Engineer: The target is an HTH marR-type domain-containing protein from Rhizobium: MDLQGSTAALADVNLRPVSMSVLCNVIEKPGATAAEICRVLDMQRSNIVSILADLEGQGLVLRETDETDQRIQRLYATKRGFDVTSNSFALLSAHEERLLVNLHPSERSELLRLLSLIWQR

The starting design is a 66-residue minibinder: PAEYFKELYELGSILILIVKNSDDDDDDEEKEEKLNFLIEFSDLAQAFYIFFSKSGGETVYNRFFN

Predicted complex (target, then binder):
């Protein structure tokens, strides 16, 4: 697999926010179960089934049966899963810079402070 | 790091409302391009906010920010 092929494949992947959060959780805890991820994300189990099927279908996550309990399925991110996550962080950073390019750093800080007031933490 | 992503999500959310409610001379295509950019920005920020707020995210943070 050459570098151009990997880059093109990453450019074609778009994930909904919740799907990206699930992928990040698999990366955070290799070997996590679907039940564990649901607990972390306050997600209903019916919702995670389709998300995991999508991530597996795109080659971002894989399942392995637990060595000690054959009813347990453990989740691991693939290399492509790591690459998509890295690209997503890079894309967010690029979007932030493009959005804020004409603002001085002090103006960016002031904007974030004003947003805090609007949302009334 | 969850706070940073929350701030980005809040920025994107308010800017979407501003663009949707703007009374300007932009054509529908230009307005759509602005909204698509802001939606993508907000979706990414939301995804990372959800993850870091619920999980702490130390492993992911160290891997992709260091």
């Amino acid at each position: 697999m050459d570098l151009q092929g990997s880059t093109a494949a990453l450019a074609d992947v778009n994930l909904r926010p919740v799907s990206m959060s699930v992928l990040c959780n698999v990366i955070e805890k290799p070997g996590a179960t679907a039940a564990e991820i649901c607990r972390v994300l306050d997600m209903q189990r019916s919702n995670i089934v389709s998300i995991l099927a999508d991530l597996e279908g795109q080659g971002l996550v894989l399942r392995e049966t637990d060595e000690t309990d054959q009813r347990i399925q453990r989740l691991y991110a693939t290399k492509r899963g790591f690459d998509v996550t890295s690209n997503s962080f890079a894309l967010l950073s690029a979007h932030e810079e493009r959005l804020l390019v004409n603002l001085h750093p002090s103006e960016r800080s002031e904007l974030l402070r004003l947003l805090s007031l609007i949302w009334q933490r | 790091p969850a706070e940073y992503f929350k701030e980005l999500y809040e920025l994107g959310s308010i800017l979407i409302l501003i663009v949707k409610n703007s009374d300007d001379d932009d054509d529908d295509e230009e307005k759509e391009e602005k909204l698509n950019f802001l939606i993508e920005f907000s979706d990414l920020a939301q995804a990372f906010y959800i993850f870091f707020s619920k999980s702490g995210g130390e492993t992911v943070y160290n891997r992709f920010f260091n």

Where does it sit?

Analyst: Binder helix 1 lies along target Glu96, Leu112, Leu115 and Trp119. Helix 2 runs from target Leu99 and His95 across Leu92 to Pro17 and Ser21, and helix 3 meets target Glu28, Phe82 and Phe89. Nothing here has been made or tested; every structure and binding effect is computed.

Engineer: Binder Phe64, on helix 3, rests against target Ile27, Thr85, Ser86 and Phe89. Would you keep an F64L variant or drop it?

Analyst: Keep it; predicted binding improves. Leucine retains Thr85 and Phe89 while giving up Ile27 and Ser86, and binder Val60 now reaches target Cys24. A smaller hydrophobic side chain may let the helix settle more comfortably.

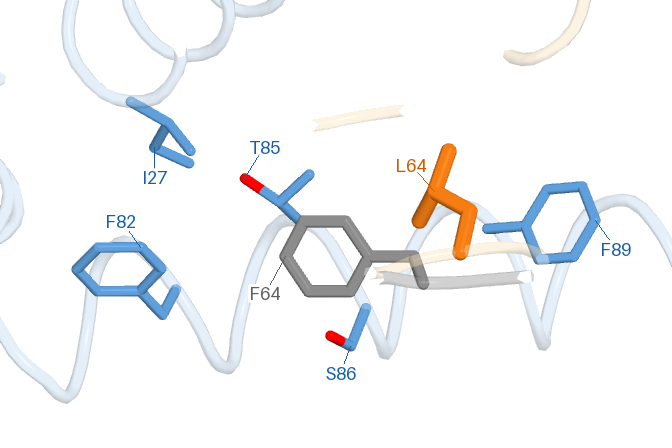
F64L beside target Ile27, Thr85, Ser86 and Phe89, with the old side chain gray, the new one orange and target residues blue. Dashes in these pictures mark polar contacts in a single prediction; the description keeps to bonds found in a majority of the models.

Engineer: Binder Glu40 hydrogen-bonds to target His95, and binder Glu58 bonds through its backbone to target Glu28. Does adding E40D and E58I give better binding?

Analyst: No, it is predicted to be far worse than the best design so far. Ile58 keeps the backbone bond, but Asp40 only grazes His95. Aspartate is probably too short for that hydrogen bond, though either change could contribute.

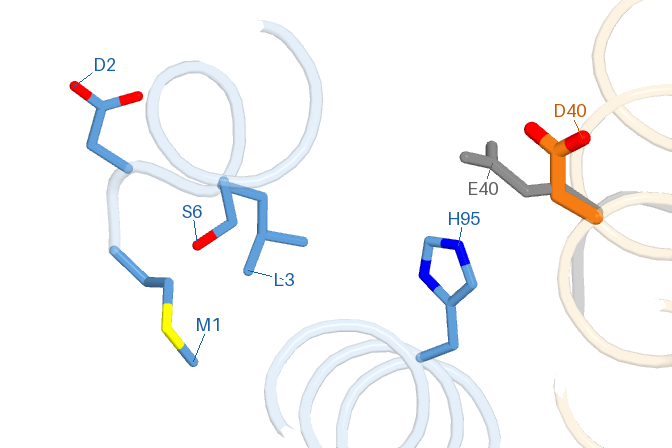
E40D with target His95 and Met1, Asp2, Leu3 and Ser6.

Engineer: Binder Glu10 lies against target Trp119, and binder Leu44 against target Ser88, Leu91 and Leu92. Would binding be better or worse after E10I and L44I?

Analyst: Better, by the prediction, so both join F64L. Ile10 touches Leu115 as well as Trp119, while Ile44 keeps the same partners. Replacing a charge beside those hydrophobic residues is a plausible gain, but the two changes aren't separated.

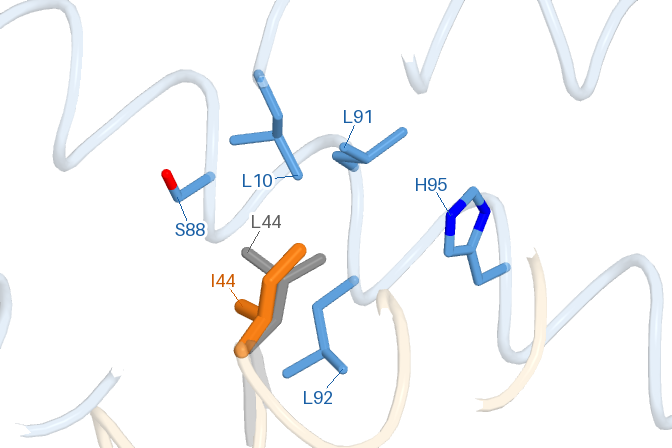
L44I among target Ser88, Leu91, Leu92 and His95.

Engineer: Binder Tyr4 hydrogen-bonds to target Glu96 and touches Leu112. Binder Val60 nestles against target Cys24, Ile27 and Glu28. Keep or drop Y4K with V60K?

Analyst: Drop it; modelled binding suffers badly. Lys4 forms a salt bridge with Glu96 but leaves Leu112, and Lys60 touches only Glu28. The backbone bonds from binder residues 58 to 60 to Glu28 all disappear. New charge pairing apparently cannot repay the lost packing and hydrogen bonds.

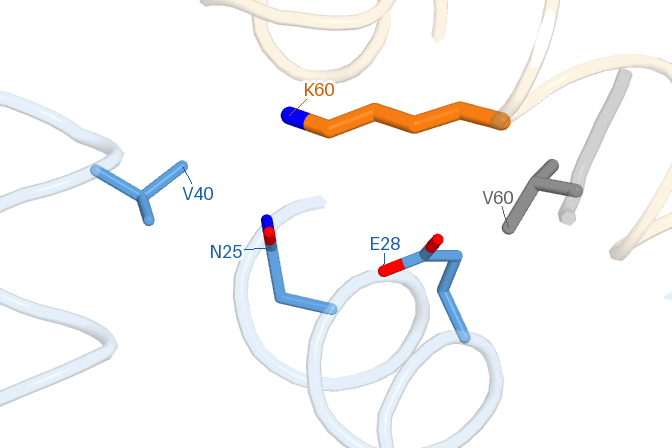
V60K near target Asn25, Glu28 and Val40, with the old binder laid onto the new pose.

Engineer: Binder Ala45 just brushes target Leu92, and Glu58 has its backbone bond to target Glu28. Does the binder do better with A45S and E58I?

Analyst: No, the prediction is worse. Both positions keep their contacts, so those don't explain it. Serine and isoleucine generally favor helices less than alanine and glutamate, which might matter.

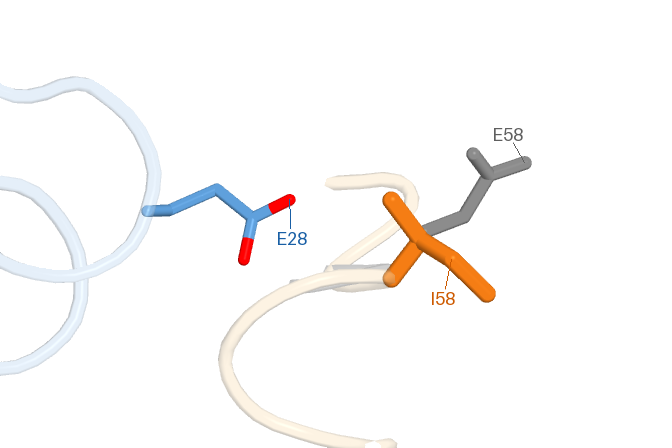
E58I beside target Glu28.

Engineer: Binder Asp43 sits against target Pro17, and Leu64 against target Thr85 and Phe89. Better or worse after D43N and L64I?

Analyst: Worse, as modelled. Asn43 still meets Pro17, while Ile64 trades Phe89 for Ser86. Branching close to the backbone may hold it away from the aromatic ring, though D43N could share the cost.

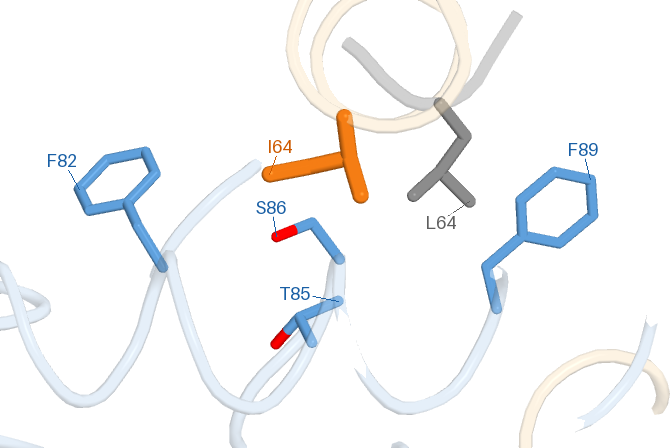
L64I with target Phe82, Thr85, Ser86 and Phe89.

Engineer: Binder Glu33, on helix 2, has no lasting contact with the target. Would you keep E33V?

Analyst: Either way; predicted binding hardly shifts, and Glu33 stays. Valine finds no stable partner either, so the position seems to lie outside the interface.

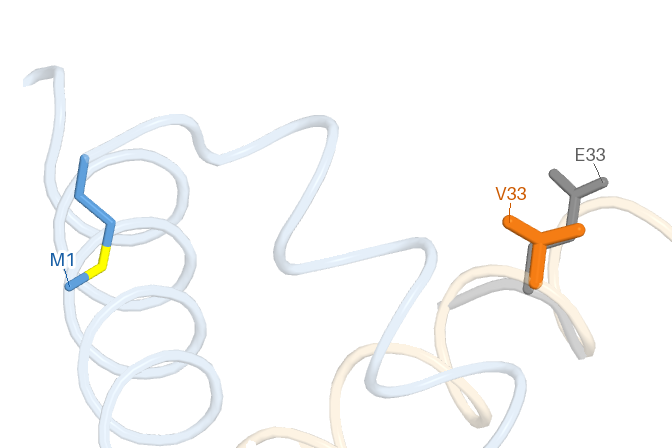
E33V with target Met1.

Engineer: Binder Ile50 covers target Pro17 and Ser21, and Glu58 bonds to target Glu28 by its backbone. Is binding better with I50R and E58F?

Analyst: No, it is expected to be much worse. Phe58 preserves the bond, but Arg50 only skims target Val18 and Ser21, and binder Lys54 loses target Leu41. A long, charged side chain probably covers this patch poorly, although phenylalanine may also hurt.

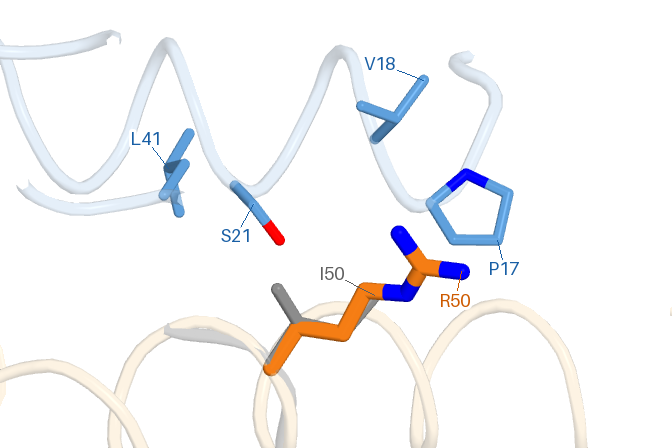
I50R near target Pro17, Val18, Ser21 and Leu41.

Engineer: Binder Lys6 is at the fringe of target Trp119 and Arg121, and binder Arg63 leans on target Phe82. Better or worse after K6E and R63E?

Analyst: The prediction says worse. Glu6 has no regular target contact, while Glu63 still touches Phe82, so the contacts say little. Arginine can interact favorably with an aromatic face, and both changes make an already acidic binder more negative; either might count.

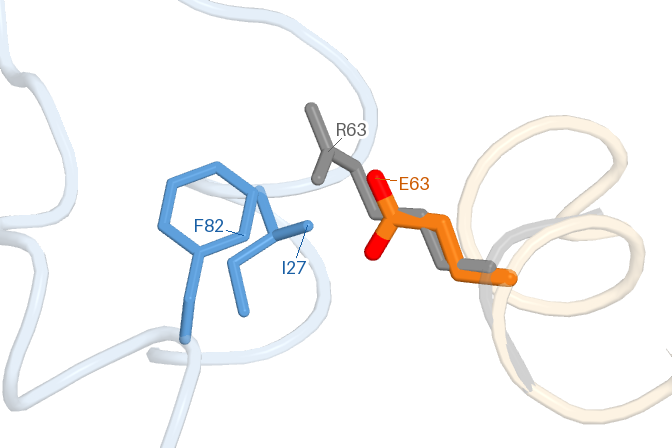
R63E beside target Ile27 and Phe82.

Engineer: Binder Ile10 touches target Leu115 and Trp119, and Leu64 touches target Thr85 and Phe89. Keep or drop I10F with L64E?

Analyst: Drop it; computed binding falls steeply. Phe10 adds target Ile118, and Glu64 hydrogen-bonds to target Ser86, but loses Thr85. Binder Phe48 also leaves Thr85, and Val60 leaves target Cys24. A charge pressed against Phe89 is a likely cost, though the bulkier Phe10 cannot be cleared.

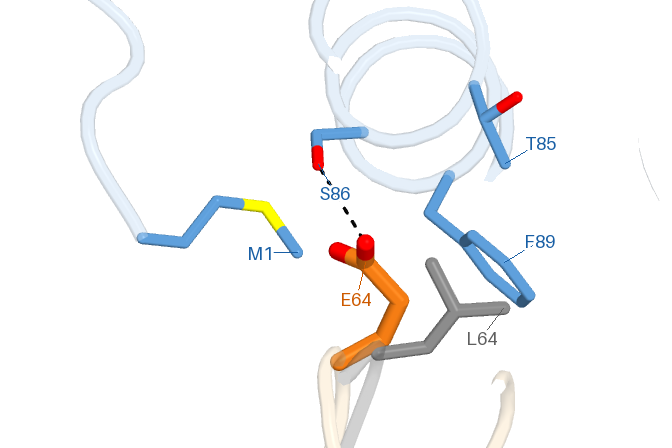
L64E with target Thr85, Ser86 and Phe89.

Engineer: Binder Glu3 lightly touches target Ser116, and binder Phe5 lies against target Phe89 and Leu92. Do E3D and F5W improve binding?

Analyst: No, the model has it far worse. Asp3 makes no consistent contact, and Trp5 keeps Phe89 but loses Leu92. Binder Phe48 shifts from target Met20 and Thr85 toward Leu92, suggesting that the larger ring disturbs its neighbors. The effect of E3D isn't separated out.

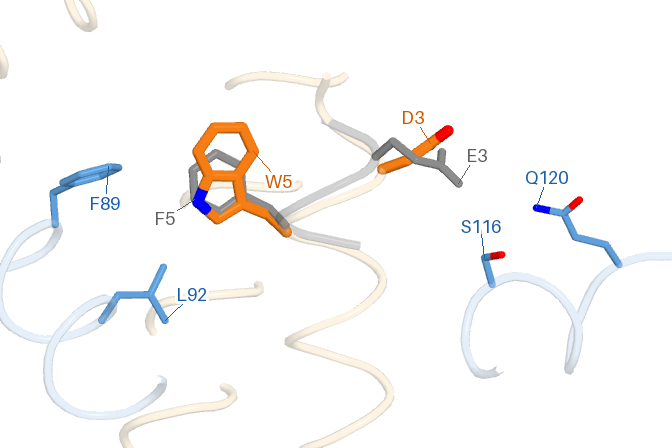
F5W and E3D with target Phe89, Leu92, Ser116 and Gln120.

Engineer: Again Phe5, against target Phe89 and Leu92, now together with Ile10, against target Leu115 and Trp119. Better or worse after F5N and I10T?

Analyst: Far worse in the prediction, which no longer places the binder reliably, so there are no new contacts to trust. Making both side chains smaller and polar probably weakens the hydrophobic hold of helix 1.

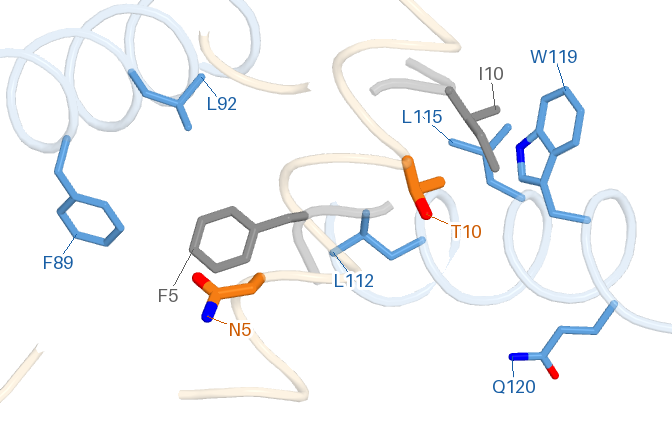
F5N and I10T with target Phe89, Leu92, Leu112, Leu115 and Trp119.

Engineer: Binder Asp43 touches target Pro17. Would you keep D43Y on its own?

Analyst: Drop it; expected binding suffers. Tyrosine meets Pro17 too and finds no further partner. Aromatic rings often stack well on proline, and the contacts don't show why this one brings no benefit.

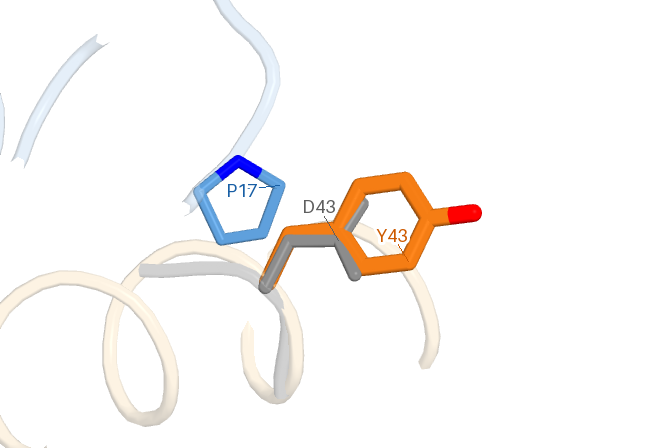
D43Y beside target Pro17.

Engineer: Binder Glu7 lies against target Leu112 and Ser116, and binder Phe37 against target His95, Arg98 and Leu99. Does it bind better with E7Q and F37M?

Analyst: Yes, predicted binding is better, and both are carried forward. Gln7 hydrogen-bonds to Ser116 and to the backbone of Leu112. Its amide can donate to a backbone carbonyl, which charged glutamate cannot. Met37 keeps His95 and Leu99, while binder Glu3 gains a bond to Ser116 and Ser13 reaches target Trp119. The new bonds may explain the gain, but methionine could contribute too.

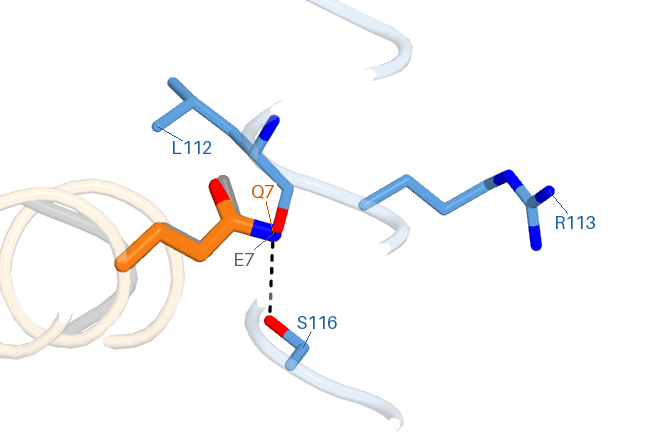
E7Q with target Leu112, Arg113 and Ser116.

Engineer: Binder Ala47 fits against target Pro17 and Met20, with a backbone bond to Ser21. Binder Arg63 rests on target Phe82. Better or worse after A47W and R63Y?

Analyst: Much worse, as computed. Tyr63 bonds to the backbone of Phe82 and adds target Ser86. Trp47 reaches target Ser88, but the Ser21 bond goes, binder Asp43 loses Pro17, and Phe48 loses Met20. Tryptophan may wedge the surfaces apart, though it isn't tried alone.

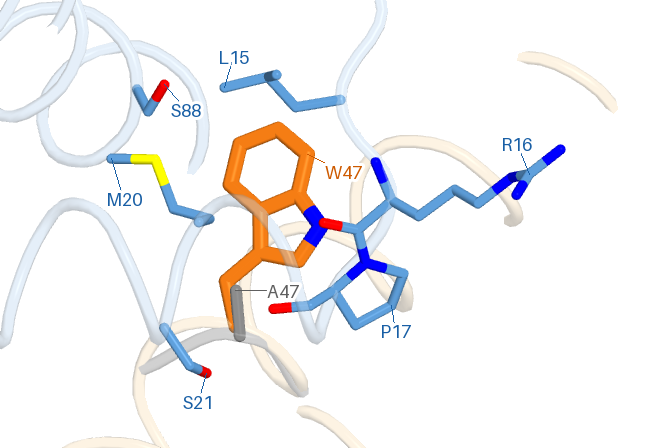
A47W among target Pro17, Met20, Ser21 and Ser88.

Engineer: Binder Glu58 makes its backbone bond to target Glu28. Keep or drop E58K alone?

Analyst: Either way; predicted binding is about the same, so Glu58 stays. Lysine keeps that bond and forms no salt bridge with Glu28. Charge seems to matter little where the backbone makes the contact, although the variants with isoleucine or phenylalanine here, each with a second change, all fare worse.

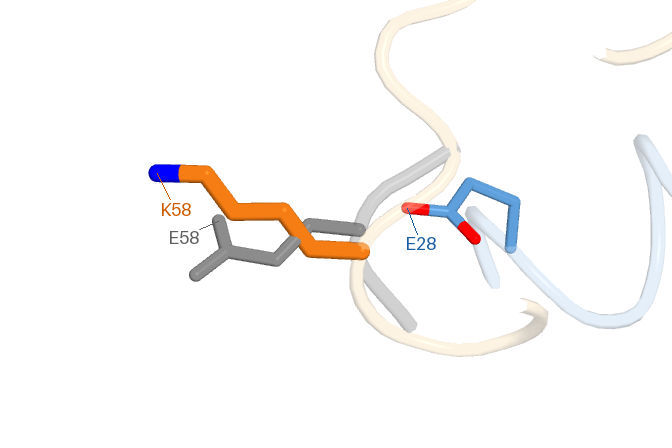
E58K beside target Glu28.

Engineer: Which design is best overall?

Analyst: The one carrying F64L, E10I, L44I, E7Q and F37M, confidently modelled and predicted to bind far better than the start: PAEYFKQLYILGSILILIVKNSDDDDDDEEKEEKLNMLIEFSDIAQAFYIFFSKSGGETVYNRLFN

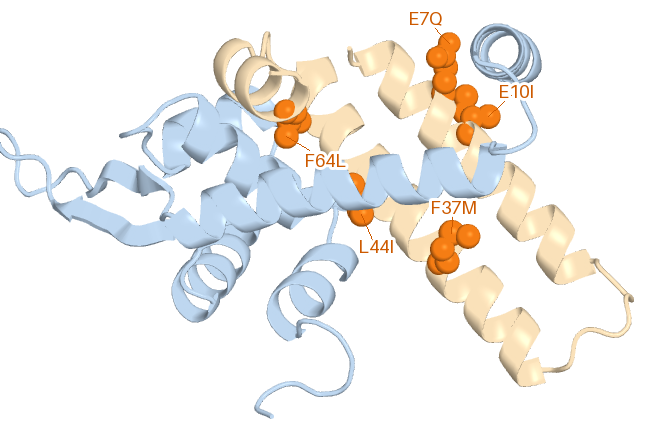
The whole final complex, with the target pale blue, the binder pale orange and side chains that differ from the start as orange spheres.

Engineer: So what does this target want from a binder?

Analyst: The predictions favor well-fitted hydrophobic side chains along its helices: binder Phe5 and Leu64 at target Phe89, Ile44 at Leu91 and Leu92, Met37 at Leu99, Ile10 at Leu115 and Trp119, Val60 at Cys24 and Ile27, and Ile50 at Pro17. Binder Leu8, Leu11, Phe41, Phe48 and Phe51 also carry the modelled interface, but are never varied.

Around that core, they favor polar groups with the right reach: binder Tyr4 to target Glu96, Gln7 to Leu112 and Ser116, and Glu40 to His95. They also favor a small residue at binder position 47 and intact backbone bonds from positions 58 to 60 to target Glu28.

They argue against charges at binder positions 50, 60 and 64, tryptophan at 5 or 47, tyrosine at 43, small polar residues at 5 and 10, and a shorter acid at 40. Most of this comes from paired changes, so the individual preferences are tentative.